Mutating a minibinder against pyrrolidone-carboxylate peptidase

The target, pyrrolidone-carboxylate peptidase from the Terrabacteria group of bacteria: MRILVTGFEPFGGATVNPASLAVQKLKTTALESVEVVTREIPTVFGKSAKAVEDAILEVSPQAVISVGQAGGTPGIRVERVALNLDDARIPDNEGSSPGDSLIDPAGPVAYWATIPVREVVDAIGKQGIPAFISYSAGTFVCNHVFYSTCNFIAKEDMPVKVGFIHVPYLPCQAVGNVQTPSMSLDCIVTALEAAVEVVARSIAGG

The starting binder, 80 residues long: GDDDDDDEEEEEQKEKNKKILRFLAYLRRNDDLMQEFQYRFEEYAEENPKSEQEVFVEFAEIFYEEFKANGGDPDEIDLQ

Here is the predicted structure of the unmutated complex.
Amino acid sequence: MRILVTGFEPFGGATVNPASLAVQKLKTTALESVEVVTREIPTVFGKSAKAVEDAILEVSPQAVISVGQAGGTPGIRVERVALNLDDARIPDNEGSSPGDSLIDPAGPVAYWATIPVREVVDAIGKQGIPAFISYSAGTFVCNHVFYSTCNFIAKEDMPVKVGFIHVPYLPCQAVGNVQTPSMSLDCIVTALEAAVEVVARSIAGG
Amino acid sequence: GDDDDDDEEEEEQKEKNKKILRFLAYLRRNDDLMQEFQYRFEEYAEENPKSEQEVFVEFAEIFYEEFKANGGDPDEIDLQ
Repeated sequence: MRILVTGFEPFGGATVNPASLAVQKLKTTALESVEVVTREIPTVFGKSAKAVEDAILEVSPQAVISVGQAGGTPGIRVERVALNLDDARIPDNEGSSPGDSLIDPAGPVAYWATIPVREVVDAIGKQGIPAFISYSAGTFVCNHVFYSTCNFIAKEDMPVKVGFIHVPYLPCQAVGNVQTPSMSLDCIVTALEAAVEVVARSIAGG
Repeated sequence: GDDDDDDEEEEEQKEKNKKILRFLAYLRRNDDLMQEFQYRFEEYAEENPKSEQEVFVEFAEIFYEEFKANGGDPDEIDLQ
């Protein structure tokens, strides 16, 4: 089986994105029949969603897990809910900052992640890495991708599980800000490997 | 007629949905309120025969109205 894992290019003037770095370092899971396919997607409203949709069609995965950065989070956020709202507080990498606009005016208010969110959180915790279920992915490009991917899968009636994971700053991004939590890249990678393994087992067992 | 009445109800629901969406986005920036939301949502969903997904928006509306009734400042949501 194939699991697509996407990360975002750096944004907001940053030189790194921990999501993309961690995704690039992913290893094969303990399930030897699982192929992890990785993509870096642009941090751009519209184009980001299109890039993930195109990757799904190209790869034909059984699940897609998109990974983004959530500055200020003390742990791994496993997103439960994607919201039908673009409301950017900063511009994306092409200067767009949609405000208070529906992603799909005809779509539902929210989509529920279809990966086993609680099991993922529990597995990350068993690795000694703080993680929790989140009910708000924000309203920037990350949520835009999460909602748009769920919406695409639902409209096309595809047998693809969808999830989104937010990761903390790297320590190098928190230098000089003693109140800002961070997490090592190795811990982030271990958390993502645990998430992929849980998702793969749930698909194989179901 | 009936079509006109349906259009008005749809527009009212869309406006209501947008307020709920703004509130749910606000929760990301308020850890204490987010923890309370999650705890109470899990209780609400457990007591409701519908699935968690089906009642999520319903509960979000209930919680938002209580936030306002308990002295929550809607302007804090909009000052984002």

Three binder helices meet a patch of target strands and loops. The target offers nonpolar and aromatic surface at Val81, Leu83, Val109, Ala110, Trp112 and Tyr135, a loop running through Ser136, and charged residues including Arg77, Arg89 and Asp100. All structures and binding effects here are computed, not measured in a laboratory.

Every mutation is in the binder. Each mutant is compared with the parent sequence, meaning the best design so far.

Mutant 1. What does Q80E do at the binder's C-terminus, where Gln80 has no lasting contact with the target? Prediction: affinity is about the same. Glu80 only grazes target Arg89, and opposite charges meeting loosely at a chain end probably add little. The parent sequence stays.

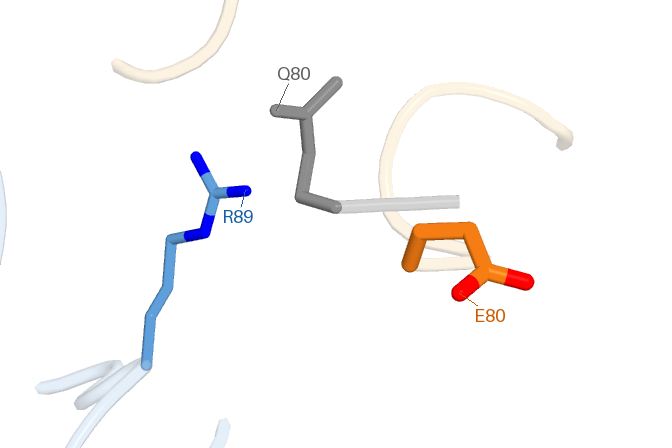
Q80E near target Arg89, with the old side chain gray, the new one orange and target residues blue. Each close-up shows one of several predicted models, with close polar atoms joined by dashes; some don't hold up in repeat predictions, and the text doesn't count them.

Mutant 2. Gln13, in helix 1, also lacks a steady target contact. How does Q13R fare? Prediction: binding is essentially unchanged. The longer, positively charged arginine finds no partner on the target either, and it is not kept.

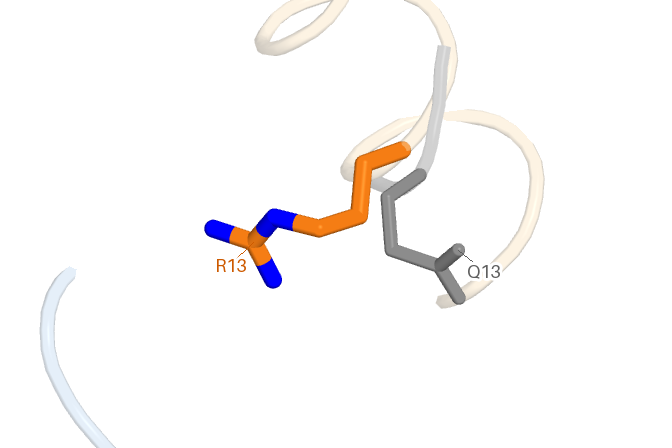
Q13R, with no target residue near enough to be drawn.

Mutant 3. Phe41, in helix 2, rests against target Trp112 and Tyr135. What happens with F41M? Prediction: the mutation is expected to hurt. Met41 retains Tyr135 but loses Trp112, while nearby binder contacts rearrange. A flexible chain probably fits these aromatic neighbours less well than a flat ring. Phe41 stays.

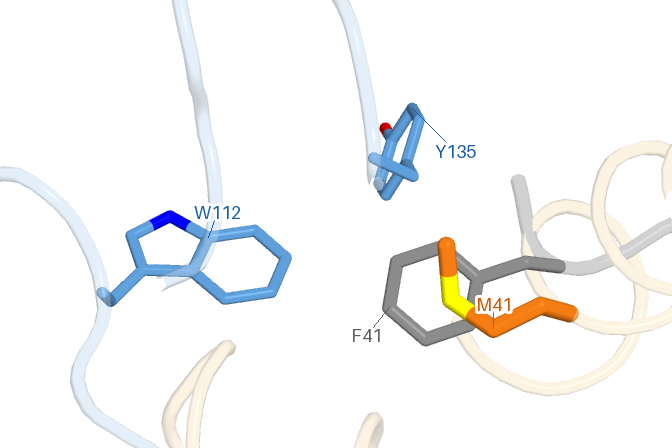
F41M with target Trp112 and Tyr135.

Mutant 4. Arg28, in helix 1, forms a salt bridge with target Glu79, hydrogen bonds to the backbone of Ser136 and Ala137, and packs along that loop to Gly138, close to the like-charged Arg77. What is the effect of R28V? Prediction: affinity hardly moves. Val28 still touches Ser136 and Gly138, and binder Arg29 gains a salt bridge with target Asp87. That gain and relief from repulsion may offset the lost bonds. The parent sequence is retained.

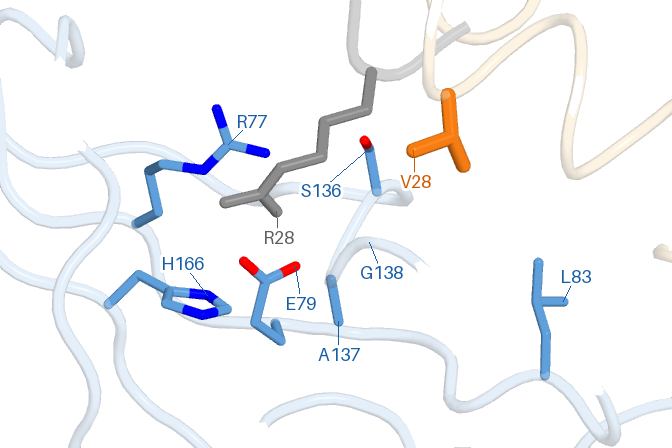
R28V among target residues including Arg77, Glu79, Ser136, Ala137 and Gly138.

Mutant 5. How does F41V compare with the phenylalanine that touches target Trp112 and Tyr135? Prediction: this mutant is expected to be a much weaker binder. Valine, like methionine, contacts only Tyr135, and binder Lys18 loses its salt bridge with target Asp100. Being shorter and less suited to a helix may explain why valine costs more. It is discarded.

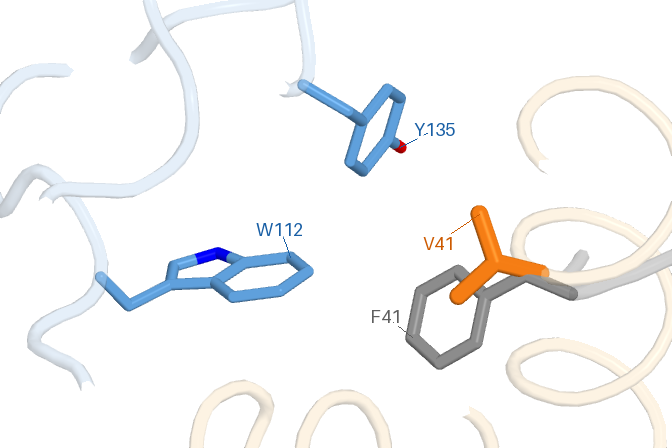
F41V with target Trp112 and Tyr135.

Mutant 6. Met34, in helix 2, lies against target Tyr135 and Ser136. What follows from M34V? Prediction: affinity is lower. Val34 makes no steady contact with the target, suggesting that this position needs the reach of a longer side chain. Met34 stays.

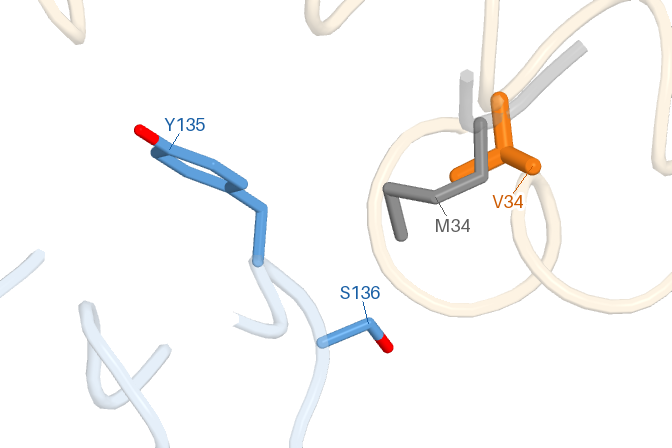
M34V with target Tyr135 and Ser136.

Mutant 7. Phe56, in helix 3, packs against target Val81, Ala110, Trp112 and Tyr135. What does F56I do? Prediction: the mutant is expected to be a weaker binder. Ile56 loses Trp112 and only brushes the other three. Isoleucine is nonpolar too, so the likely problem is its smaller, branched shape. The parent sequence stands.

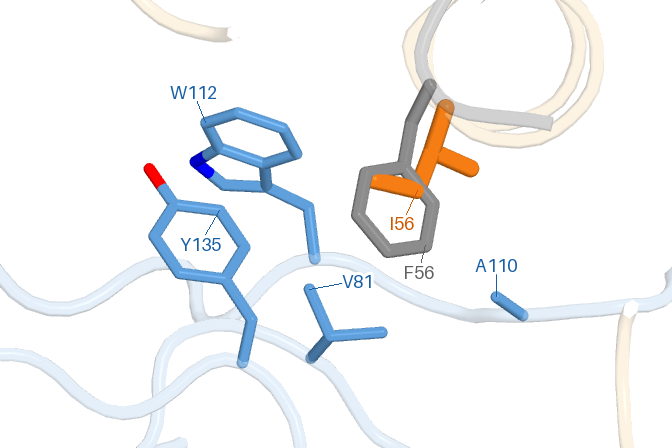
F56I with target Val81, Ala110, Trp112 and Tyr135.

Mutant 8. In helix 1, Ala25 lightly touches target Leu83, Ser136 and Thr139, while Tyr26 has no stable contact. How do A25G and Y26R fare together? Prediction: the pair is expected to help. The Gly25 backbone hydrogen bonds to Ser136, Arg26 just reaches target Asp87, and binder Arg29 packs against target Arg89. Losing a methyl group may let the helix settle against the loop, and arginine may benefit from the nearby negative charge. Neither mutation is tested alone, so their shares are unknown. Both enter the parent sequence.

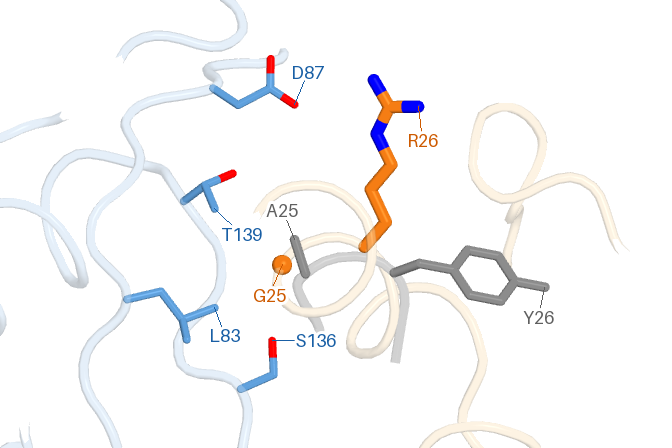
A25G and Y26R with target Leu83, Asp87, Ser136 and Thr139.

Mutant 9. In this parent sequence, Phe56 still contacts target Val81, Ala110, Trp112 and Tyr135. What about F56A? Prediction: affinity is far lower. Ala56 touches only Trp112, and removing the ring probably leaves a gap in the nonpolar interface. Phe56 is kept.

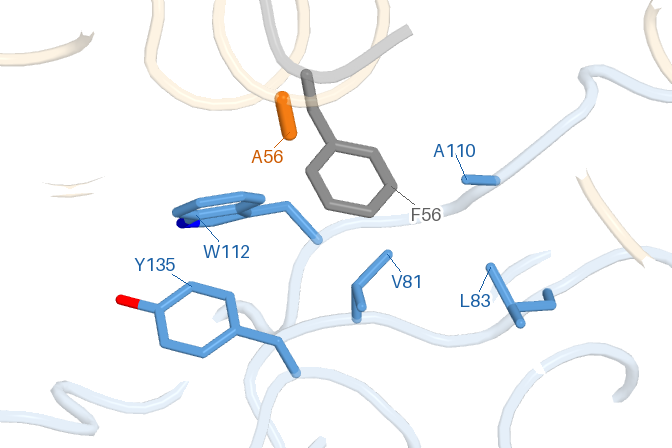
F56A with target Val81, Leu83, Ala110, Trp112 and Tyr135.

Mutant 10. Phe41 and Phe56 both touch target Trp112 and Tyr135, and Phe56 also meets Val81 and Ala110. What comes of combining F41L and F56I? Prediction: the pair is expected to hurt badly. Leu41 keeps only Tyr135, while Ile56 keeps Val81 and Trp112. Two smaller side chains probably underfill the aromatic cluster. F56I is already unfavorable in an earlier parent sequence, but F41L is not tested alone. Neither is carried forward.

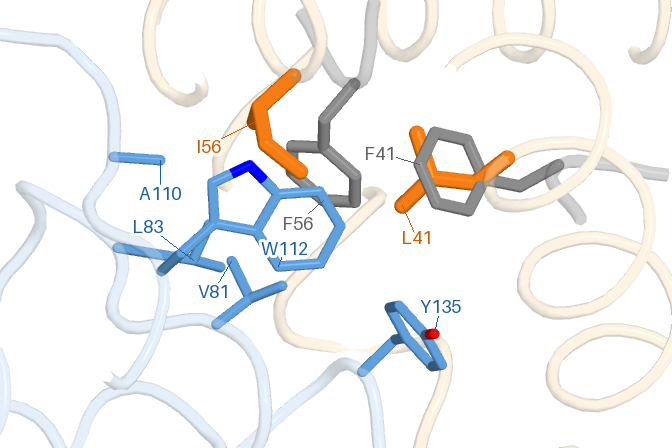
F41L and F56I with target Val81, Leu83, Ala110, Trp112 and Tyr135.

Mutant 11. Gln38, in helix 2, leans on target Tyr135. How does Q38G change things? Prediction: the mutant is expected to be a stronger binder. Gly38 makes only slight contact with Tyr135, but other contacts shift. Binder Asp31 gains a salt bridge with target Arg77, and Arg28 trades target Ala137 for packing against Ala70 and a backbone hydrogen bond to Ser136. Binder Asn17 loses target Val109. Removing the side chain may let helix 2 sit more comfortably. Q38G joins the parent sequence.

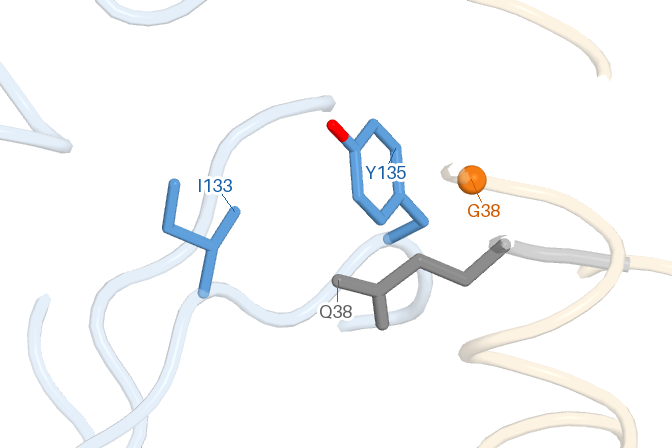
Q38G with target Ile133 and Tyr135.

Mutant 12. Phe56 now contacts target Val81, Leu83, Val109, Ala110 and Trp112. What is the result of F56W? Prediction: affinity is similar. Trp56 touches the same residues, though binder Leu24 loses target Leu83, and binder Gln53 and Val57 lose contacts with target Val109. The site appears to accept a larger ring without rewarding it. Phe56 remains.

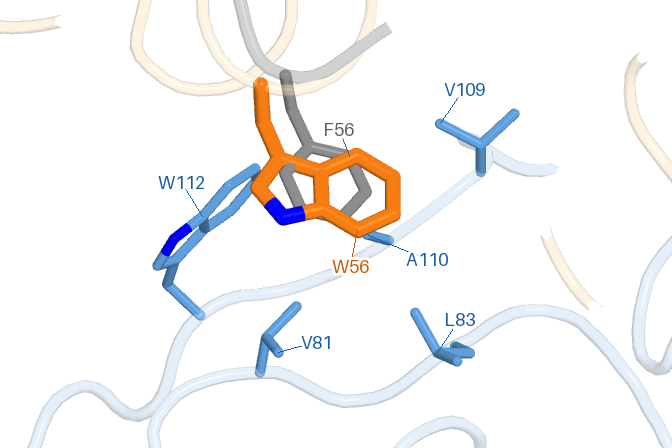
F56W with target Val81, Leu83, Val109, Ala110 and Trp112.

Mutant 13. Asp31, in helix 2, forms a salt bridge with target Arg77. What does D31P do? Prediction: affinity is lower. Pro31 has no steady target contact, and binder Gln35 loses its hydrogen bond to the backbone of target Ile133. Proline supplies no replacement interaction, and its rigid backbone may shift the helix. It is not adopted.

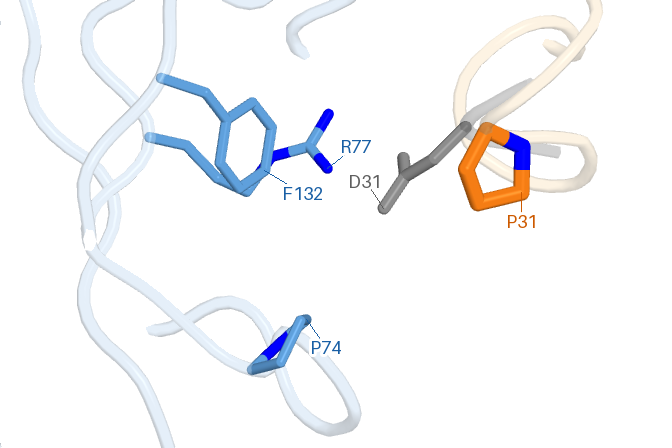
D31P with target Pro74, Arg77 and Phe132.

Mutant 14. How does D31Y compare with that same salt-bridging aspartate? Prediction: binding is about level. Tyr31 gives up the bridge to Arg77 but packs against target Phe132. The salt bridge therefore seems replaceable, perhaps because the aromatic contact compensates. Asp31 stays.

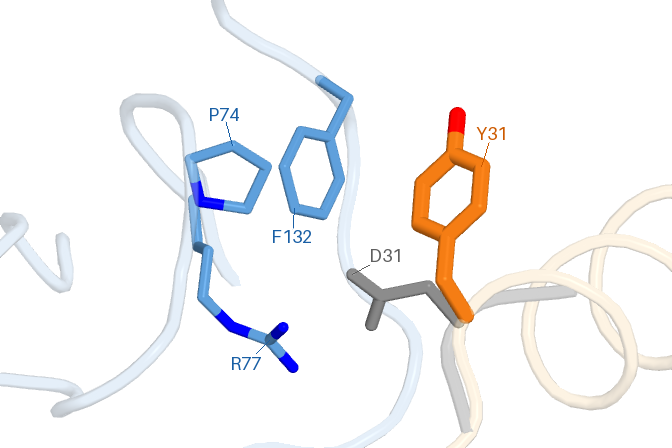
D31Y with target Pro74, Arg77 and Phe132.

Mutant 15. Leu27, in helix 1, just brushes target Ser136. What happens with L27F? Prediction: there is no clear change in affinity. Phe27 only skims Arg77 and Ser136, so the extra bulk seems to find little to pack against. The parent sequence is unchanged.

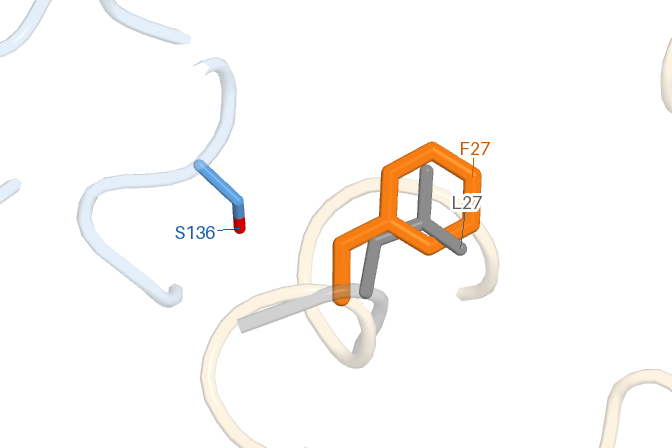
L27F with target Ser136.

The best design carries A25G, Y26R and Q38G. Its modelled interface is a confident one, and its predicted affinity is higher than that of the starting binder.

Its sequence: GDDDDDDEEEEEQKEKNKKILRFLGRLRRNDDLMQEFGYRFEEYAEENPKSEQEVFVEFAEIFYEEFKANGGDPDEIDLQ

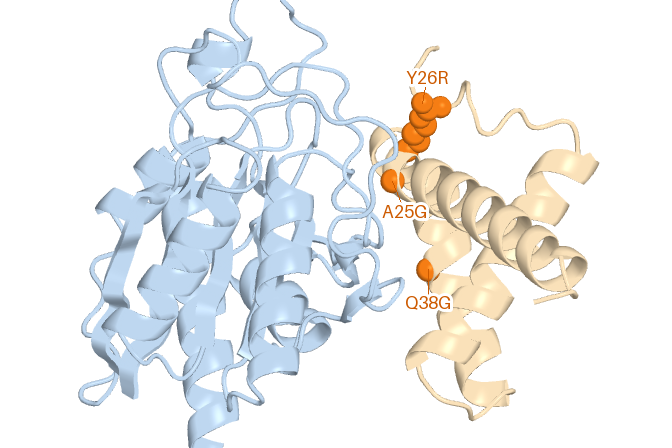
The final complex, with the target pale blue, the binder pale orange and side chains that differ from the start as orange spheres.

For this target, the predictions favor an aromatic core: binder Phe41 against target Trp112, and phenylalanine or tryptophan at binder position 56 over target Val81, Leu83, Val109, Ala110 and Trp112. They also favor the long side chain of binder Met34, which reaches target Phe132, Ser134 and Tyr135. Binder Leu21, Leu24 and Phe37 add nonpolar packing in the model, though none is varied here.

Elsewhere, leaving room is favored, with glycine at binder position 38 beside target Tyr135 and, as a pair with Arg26, glycine at 25 beside target Ser136. Binder position 31 accepts aspartate facing target Arg77 or tyrosine against target Phe132, while the substitutions tried at 13, 27, 28 and 80 make little predicted difference. The changes to avoid, according to the predictions, are smaller nonaromatic side chains at 41 and 56, valine at 34 and proline at 31.